The binder, an antibody Fv, covered a mostly helical face of an HPt domain-containing protein from Maridesulfovibrio. Its heavy-chain loops lay over a largely hydrophobic patch, while its light-chain loops crossed a charged stretch and reached the target's N-terminus. All structures and outcomes here were computed, and none was tested by experiment.

Target sequence: MLGESTYIVKIDPDLIDLAPVLMESLNQELDKMMLHIDDANFEKIEELAHSSRGAALTFGFDAYARKLRQLKKTSLDKDVLETIIIFKELRLLLDNVEFI

Starting design: VH: EVKLEESGGGLVQPGRSMKLSCVASGFTYKIAVVNWVRQSPEKGLEWIAQIIKRGDITETYYSDSVKGRFTISRDDSKSSVYLQMKNLRSEDMGIYYCTWLDIEGDNWGQGTSVTVSS VL: DVVMTQTPLSLPVSLGDQASISCRSSQSLVNSFGDNHLHWYLQKPGQSPKLLIHRATWRESGVPDRFSGSGSGTDFTLKISRVEAEDLGVYFCSQDLKYPPTFGGGTKLELK

The predicted pose of the binder on its target:
């Protein structure tokens, strides 16, 4: 990639009016996943990641969905450090979205 | 907003001990991954130690240069992380930073200076 | 340990110039998902380092878009399109793919 931080999302024109609702939902689910890292509840993190991934794919958030899939690996490994880093990357993607 | 304050540095003779503290605020301490990193003119930035809490388990990691001499620990009731440094050597001299990782950023304190001199 | 080599060691500029800083690692920094575990920091005079670029290309919150990171594998570049006075200081690259995390030796961006 060219080194830009902007997250370009090609969104179905029929879905653009729902983008603010999706963005709020993805942010809220990320916040919920963060709450579960404190007690190392990786089962719940994986469950929430799976749910968020379904919504992300529906709206064309393919890079976000790919990062959520990485959480399955880090959850199986019980890798706290990489899980926190992926949470940060997920937030950075959401904060830098531009729809086209 | 996370704020970090290191303390405990100063002048120490070779072979002696020193304990550094790092106090955090504005932060959910239980999810933190905390490192100590030192900076010296000779070696630049050098990672020293890390402490991670995973549920009820605490894991610690050390660079080879300090393993066996330094101990990282935490006290959640005081929102603090410590670095106990024993048998200090001249090559341990530098500015010591604590760093705390959260989802909004990589947070560094201002640093505390350690001078090892006879 | 993974050795991080920065060039140049000192980069004199005039305000408004473009600046380019190189970082090379002794091992690939790409993980199994294709992400580059390379980060860029700026340390301004009298301050602690502050993260600018996460995972080679992502600007941290509040970092101006005149900063851009690029590269993959072992070769990475930080560019500043138009240098401002607040950009002066020492730039470090770092890796956290392999223990121990390691840092480059720094590049001092300074006025001519």
């Amino acid at each position: 990639m060219l080194g830009e931080s902007t997250y370009i999302v090609k969104i179905d024109p029929d879905l653009i009016d729902l983008a603010p609702v999706l963005m709020e939902s993805l942010n809220q689910e990320l916040d919920k996943m963060m709450l579960h890292i404190d007690d190392a509840n990786f089962e719940k993190i994986e469950e929430l990641a799976h749910s968020s991934r379904g919504a992300a794919l529906t709206f064309g958030f393919d890079a976000y969905a790919r990062k959520l899939r990485q959480l399955k690996k880090t959850s199986l490994d019980k890798d706290v450090l990489e899980t926190i880093i992926i949470f940060k990357e997920l937030r950075l993607l959401l904060d830098n979205v531009e729809f086209i | 907003e996370v704020k970090l304050e290191e303390s405990g540095g100063g002048l120490v003779q070779p072979g002696r001990s020193m304990k550094l503290s790092c106090v955090a605020s504005g932060f959910t301490y239980k999810i933190a991954v905390v490192n100590w990193v030192r900076q010296s003119p000779e070696k630049g930035l050098e990672w020293i130690a890390q402490i991670i809490k995973r549920g009820d388990i605490t894991e610690t990691y050390y660079s080879d240069s300090v393993k066996g001499r330094f101990t990282i620990s935490r006290d959640d009731s005081k929102s603090s992380v410590y670095l106990q440094m024993k048998n200090l050597r001249s090559e341990d001299m530098g500015i010591y930073y604590c760093t705390w990782l959260d989802i909004e950023g990589d947070n560094w304190g201002q640093g505390t200076s350690v001078t090892v001199s006879s | 340990d993974v050795v991080m080599t920065q060039t140049p060691l000192s980069l004199p500029v005039s305000l408004g110039d473009q600046a380019s800083i190189s970082c090379r690692s002794s091992q690939s920094l790409v993980n199994s998902f294709g992400d580059n575990h390379l980060h860029w920091y700026l340390q301004k005079p009298g301050q602690s380092p502050k993260l600018l670029i996460h995972r080679a290309t992502w600007r941290e919150s509040g970092v101006p878009d005149r900063f851009s990171g690029s590269g993959s594998g072992t070769d990475f570049t930080l560019k500043i399109s138009r240098v401002e006075a607040e950009d002066l200081g020492v730039y470090f690259c770092s890796q956290d793919l392999k223990y121990p995390p390691t840092f480059g030796g720094g590049t001092k961006l300074e006025l001519k």

Residues are numbered sequentially along each chain, not by an antibody scheme. Each step altered the working design, the best one so far.

## Step 1: heavy-chain V33M

The binder bearing heavy-chain V33M was predicted to fall far short of the starting design. In CDR-H1, V33 had rested against target L81. With methionine the model found no reliable placement for the binder, perhaps because the longer side chain did not fit. Valine stayed.

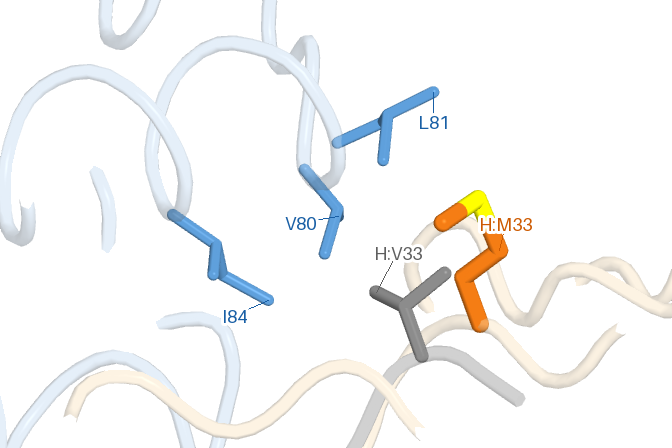
Heavy-chain V33M near target V80, L81 and I84, with the old side chain gray, the new one orange and target residues blue. These views use one predicted model apiece and draw its polar contacts as dashes; the text goes by what most predictions agree on, which may be fewer bonds.

## Step 2: heavy-chain R54W, light-chain H54I

With heavy-chain R54W and light-chain H54I, modelled binding rose. In CDR-H2, arginine had touched target F42, K78 and V80. Tryptophan kept these, added I37 and S75, and hydrogen-bonded to the I37 backbone, as befits a broad ring with an NH donor. The light-chain framework isoleucine gave up histidine's hydrogen bond to target E89 and touched only K88. Heavy-chain K30 and I31 also gained backbone hydrogen bonds to target D38. Both substitutions were carried forward, their separate contributions unknown.

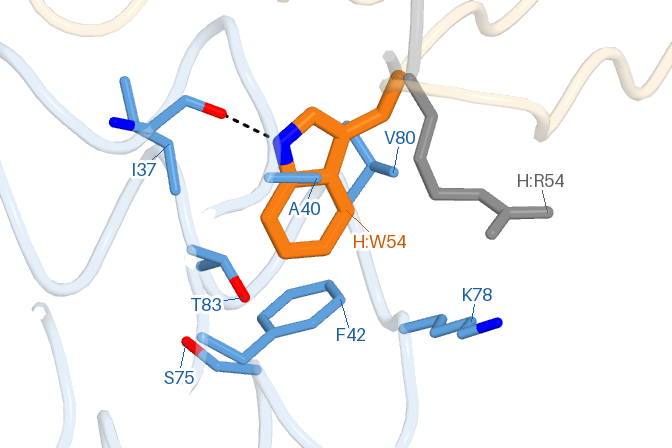
Heavy-chain R54W among target I37, F42, S75, K78 and V80.

## Step 3: heavy-chain I31A, I103L

The variant with heavy-chain I31A and I103L showed a predicted loss in affinity. Shortening I31 in CDR-H1 removed its contacts with target V80 and I84, leaving I37 and the backbone bond to D38. In CDR-H3, leucine kept isoleucine's contacts with target M34, I84 and F87 and added I37. The lost hydrophobic contact was the likelier cost, though this pair alone could not prove it. Neither was kept.

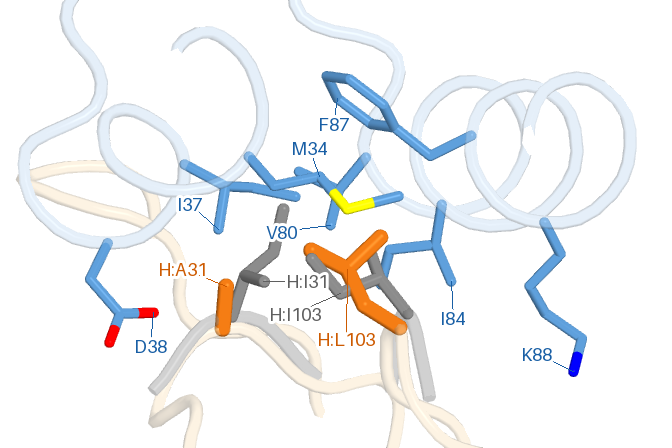
Heavy-chain I31A and I103L beside target M34, I37, V80, I84 and F87.

## Step 4: light-chain D35N, E60Q

The binder with light-chain D35N and E60Q was expected to bind far less avidly than the working design. D35 in CDR-L1 had formed a salt bridge with target K67, and E60 in CDR-L2 another with K88. Asparagine hydrogen-bonded to K67 and Q70 instead, while glutamine only grazed K88 and L92. Losing the ion pairs apparently outweighed any relief of repulsion between D35 and target E82 and E89. Both acids stayed.

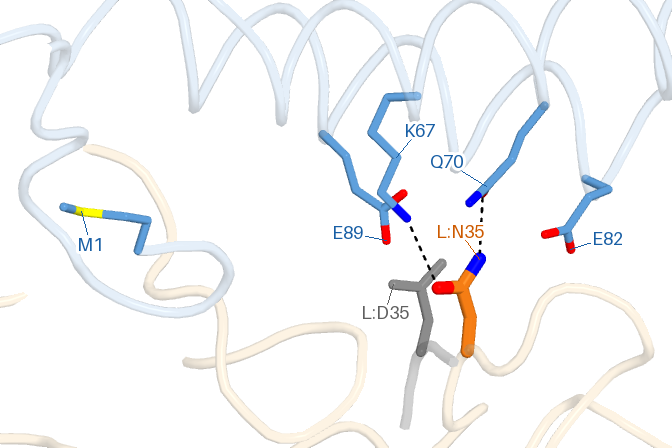
Light-chain D35N near target K67, Q70, E82 and E89.

## Step 5: light-chain D96Q

Light-chain D96Q left the binder well behind the working design in the prediction. This CDR-L3 aspartate had leaned on target L81, and with glutamine no dependable complex emerged. That modest contact did not explain so large a drop. Aspartate was retained.

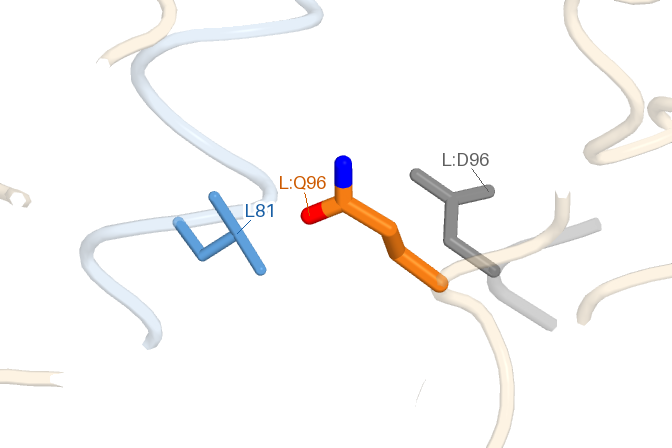
Light-chain D96Q beside target L81.

## Step 6: light-chain W58T

Light-chain W58T was tried, and computed binding dropped steeply. The CDR-L2 tryptophan had spanned target S5, T6, L92, L93 and N96, covering parts of the N-terminal segment and the last helix together. With threonine, probably too small to bridge them, the binder could not be placed with confidence. Tryptophan stayed.

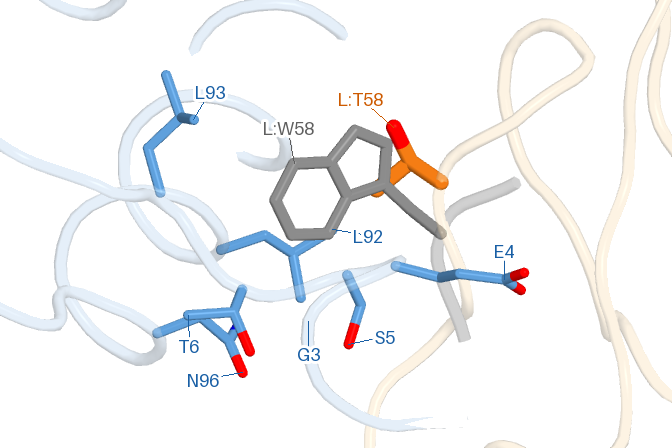
Light-chain W58T near target S5, T6, L92, L93 and N96.

## Step 7: heavy-chain V33S

Heavy-chain V33S brought a predicted loss in affinity. Where valine had sat against target L81, the small, polar serine only brushed L81 and I84, and a new salt bridge from heavy-chain K30 to target D39 did not compensate. Together with methionine, this suggested a site for a compact hydrophobic residue. Valine again stayed.

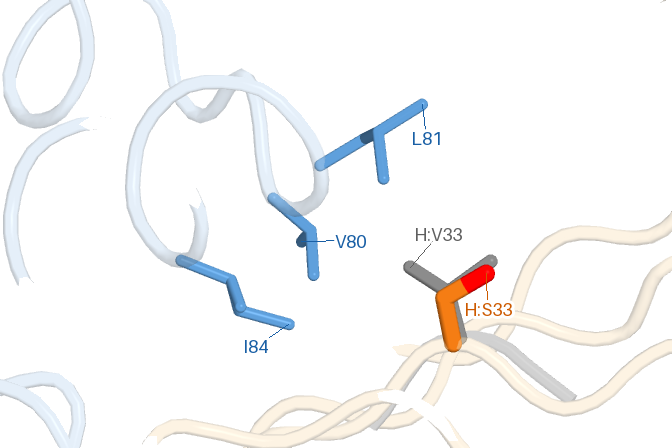
Heavy-chain V33S near target V80, L81 and I84.

## Step 8: light-chain D35Y

With light-chain D35Y, the binder was expected to hold the target much more weakly than the working design. Tyrosine could not reproduce aspartate's salt bridge with target K67, and the model settled on no clear arrangement. As with asparagine, the missing charge was a plausible cause, though the ring's bulk may have added to it. The substitution was dropped.

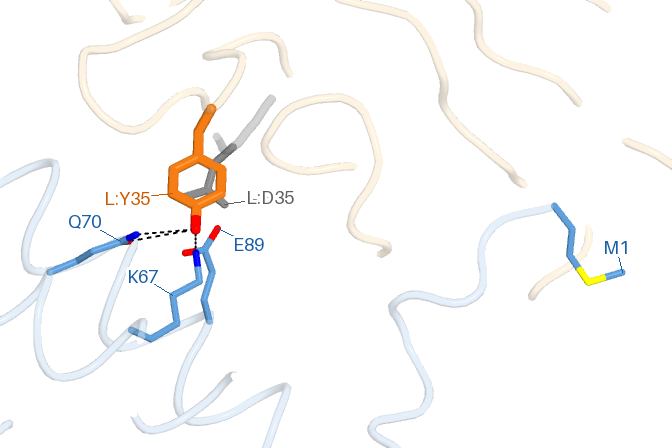
Light-chain D35Y near target K67, Q70 and E89.

## Step 9: heavy-chain Y29F, I103V

The binder bearing heavy-chain Y29F and I103V greatly underperformed the working design in the model. Y29 in CDR-H1 had lain against target M34 and D38, but phenylalanine, lacking the hydroxyl, made no lasting contact. Its neighbour K30 also lost the backbone bond to D38. Valine still reached target M34, I84 and F87, so the visible damage lay mainly in CDR-H1, although neither substitution was tested alone. Both were discarded.

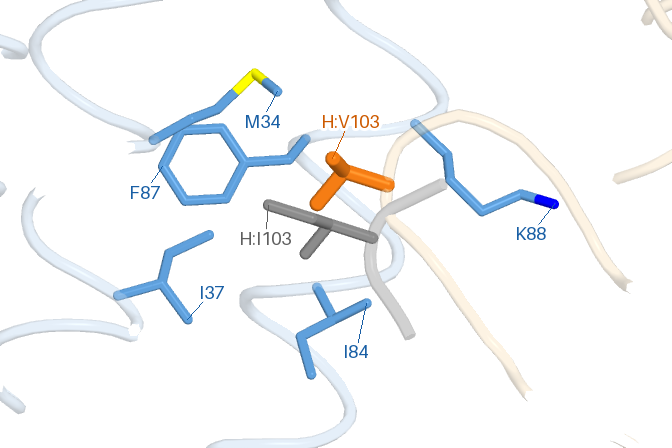
Heavy-chain I103V near target M34, I84 and F87.

## Step 10: heavy-chain W54V

On trying heavy-chain W54V, predicted binding fell sharply. Tryptophan had stretched from target I37 and F42 to S75, K78 and V80, and the valine variant gave no trustworthy complex. Valine offered neither that reach nor a donor for the I37 backbone, so hydrophobicity alone seemed insufficient. Tryptophan was retained.

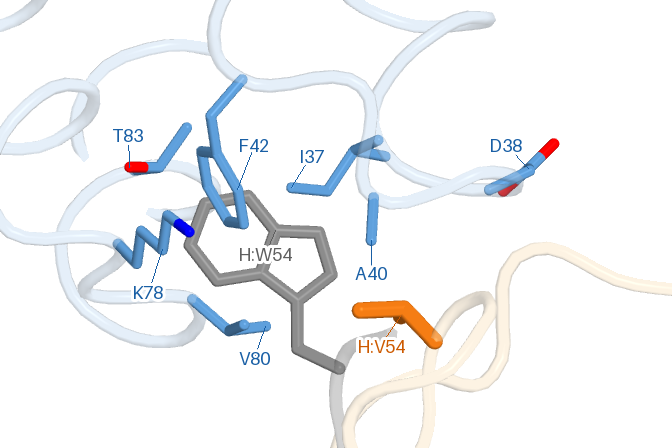
Heavy-chain W54V near target I37, F42, K78 and V80.

## Step 11: heavy-chain I103L

Heavy-chain I103L, now on its own, gave a computed gain in affinity. Leucine held target M34, I84 and F87 and again added I37, while heavy-chain K30 gained a salt bridge with target D39. The two isomers branch at different carbons, and leucine's shape presumably fitted this hydrophobic patch better. The result also pointed to I31A as the liability in step 3. I103L joined the working design.

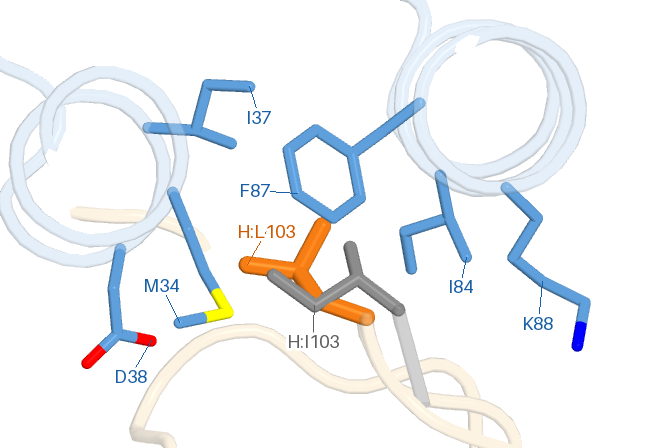
Heavy-chain I103L among target M34, I37, I84 and F87.

## Step 12: heavy-chain L101Q

The binder with heavy-chain L101Q was expected to bind more avidly than the working design. This CDR-H3 leucine had contacted target I84, whereas glutamine merely skimmed L81 and I84, so direct contacts did not explain the gain. Elsewhere, heavy-chain G105 formed a backbone hydrogen bond with target K88, and heavy-chain I31 and V33 reached I37 and V80, respectively. The loops may have settled more favorably. L101Q was carried forward.

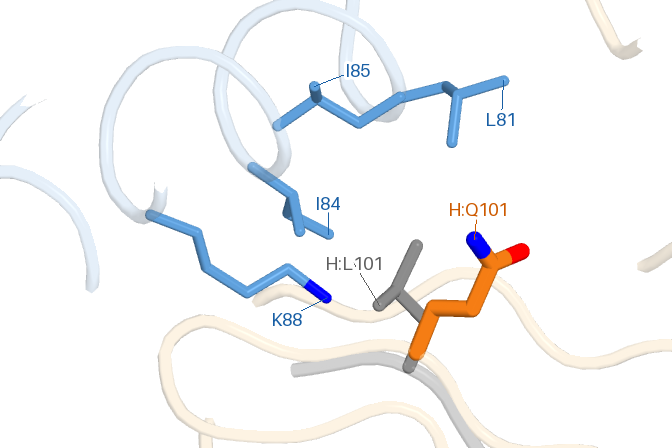
Heavy-chain L101Q near target L81, I84, I85 and K88.

## Step 13: heavy-chain K30R, light-chain I54R

Bearing heavy-chain K30R and light-chain I54R, the binder was predicted to do far worse than the working design. R30 kept lysine's salt bridge with target D39 and added one with D38. Light-chain R54, however, traded isoleucine's contact with target L92 for a position beside the likewise positive K88, and neighbouring CDR-L2 residues lost contacts with S5 and E89. Repulsion was a reasonable suspect, but the pair could not be separated. Neither was kept.

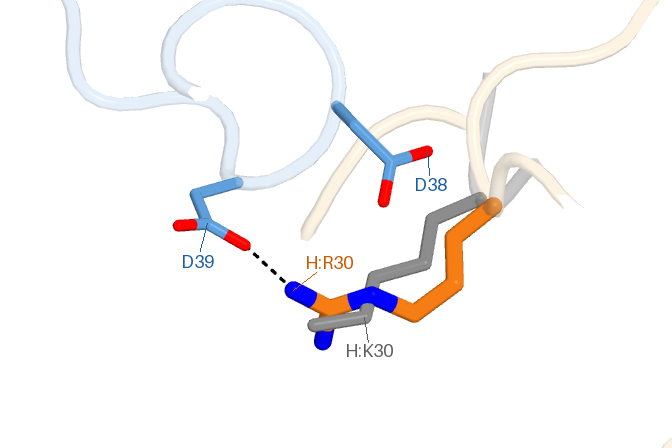
Heavy-chain K30R beside target D38 and D39.

## Step 14: heavy-chain Q101W

When heavy-chain Q101W was tried, modelled binding declined. Tryptophan pressed against target L81 and I85, where glutamine had made little contact, and light-chain E60 regained its salt bridge with K88. Yet heavy-chain G105 lost its bond to K88, and I31 its contact with I37. As with leucine, closer hydrophobic contact here may have come at the neighbours' expense. Glutamine stayed.

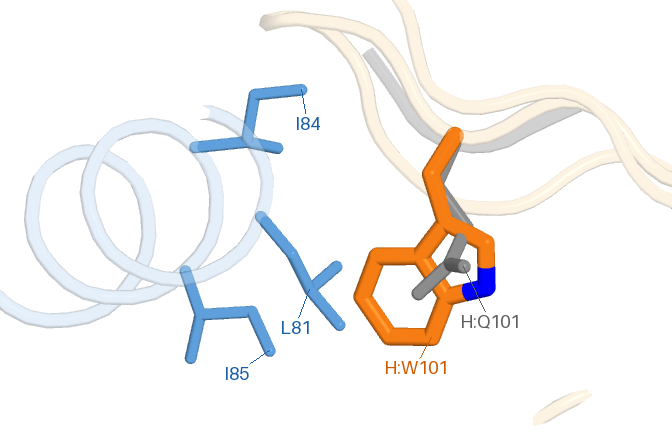
Heavy-chain Q101W near target L81, I84 and I85.

## Step 15: heavy-chain Y29R

The heavy-chain Y29R variant showed a loss in predicted affinity. Arginine kept tyrosine's contacts with target M34 and D38, adding a hydrogen bond to the M34 backbone and a salt bridge with D38. These local gains did not account for the result, though the distant bond from heavy-chain G105 to target K88 disappeared again. Tyrosine was retained.

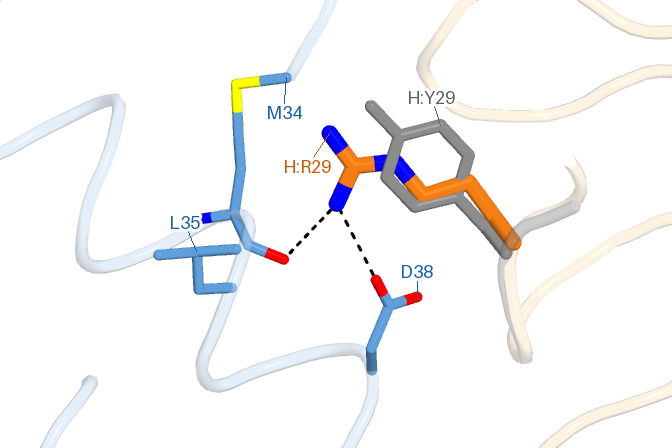
Heavy-chain Y29R beside target M34, L35 and D38.

## Step 16: heavy-chain W54K

The binder with heavy-chain W54K was expected to bind much less avidly than the working design. Lysine touched target V80 and hydrogen-bonded to the K78 backbone, but abandoned tryptophan's contacts with I37, A40, F42 and S75. A slender, charged side chain apparently could not replace the broad ring. Tryptophan stayed.

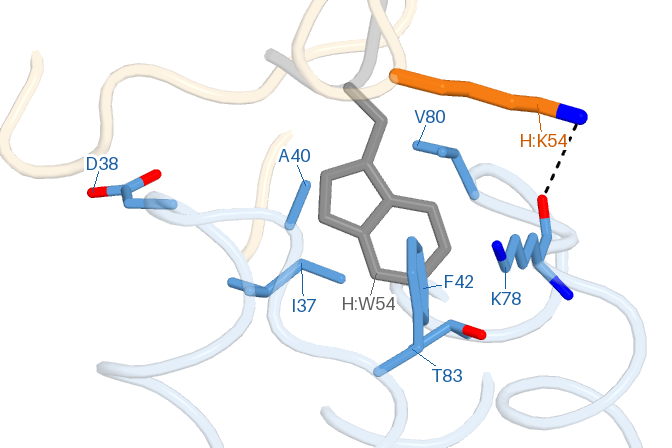
Heavy-chain W54K near target I37, A40, F42, K78 and V80.

## Step 17: heavy-chain D102L, light-chain N31A

The binder bearing heavy-chain D102L and light-chain N31A trailed the working design badly in the prediction. D102 in CDR-H3 had only grazed target I84 and K88, while N31 in CDR-L1 had hydrogen-bonded to E82. Neither replacement kept a stable contact, and polar links to target D39 and K88 were lost elsewhere. The missing E82 bond, an altered CDR-H3, or both could have been responsible. The pair was discarded.

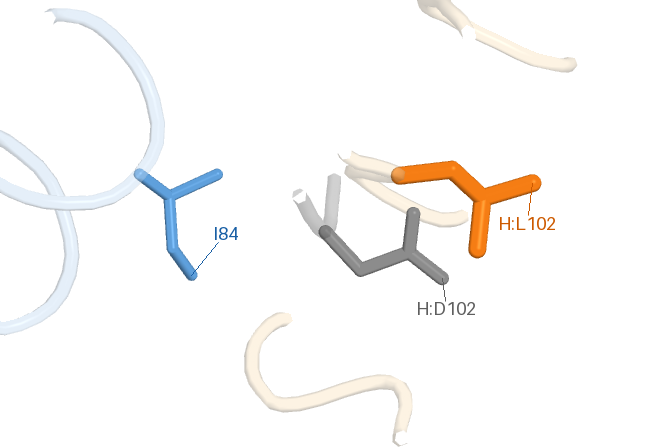
Heavy-chain D102L near target I84.

## Step 18: heavy-chain I31L

Heavy-chain I31L was tried, and computed binding fell a long way. Leucine preserved the contacts with target V80 and I84 and the backbone bond to D38, but lost I37. That small change only partly explained the drop. Since alanine had also appeared costly, the site seemed to need both isoleucine's size and its shape. Isoleucine stayed.

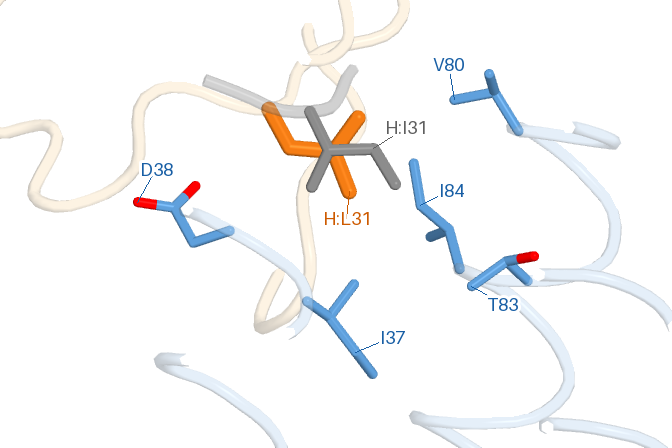
Heavy-chain I31L near target I37, D38, V80 and I84.

## The resulting design

The best design came from step 12 and carried heavy-chain R54W, L101Q and I103L with light-chain H54I. It was predicted to bind far better than the starting design, with a confidently modelled interface.

Final design: VH: EVKLEESGGGLVQPGRSMKLSCVASGFTYKIAVVNWVRQSPEKGLEWIAQIIKWGDITETYYSDSVKGRFTISRDDSKSSVYLQMKNLRSEDMGIYYCTWQDLEGDNWGQGTSVTVSS VL: DVVMTQTPLSLPVSLGDQASISCRSSQSLVNSFGDNHLHWYLQKPGQSPKLLIIRATWRESGVPDRFSGSGSGTDFTLKISRVEAEDLGVYFCSQDLKYPPTFGGGTKLELK

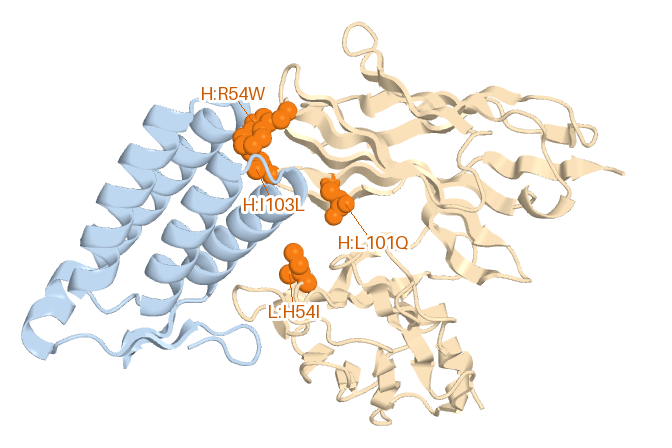
The final complex, with the target pale blue, the binder pale orange and side chains that differ from the start as orange spheres.

## What the target wanted

On the hydrophobic patch, the predictions favored exact shapes: heavy-chain W54 across target I37, F42 and V80, I31 against I37, V80 and I84, a compact V33 at L81, and L103 over M34, I37, I84 and F87. At the edges, they favored heavy-chain Y29 beside target D38 and glutamine over leucine or tryptophan at heavy-chain position 101.

From the light chain, they favored the large aromatic W58 between target S5 and L93, an acidic D35 facing K67, and aspartate over glutamine at position 96. Light-chain N31, H37 and R55 supplied polar partners for target E82, though none was tested alone.

The predictions argued against shrinking either tryptophan, removing the charge opposite target K67 and, less certainly, placing a positive charge beside K88. They also warned against assuming that isoleucine and leucine were interchangeable, or that more contacts meant a better design.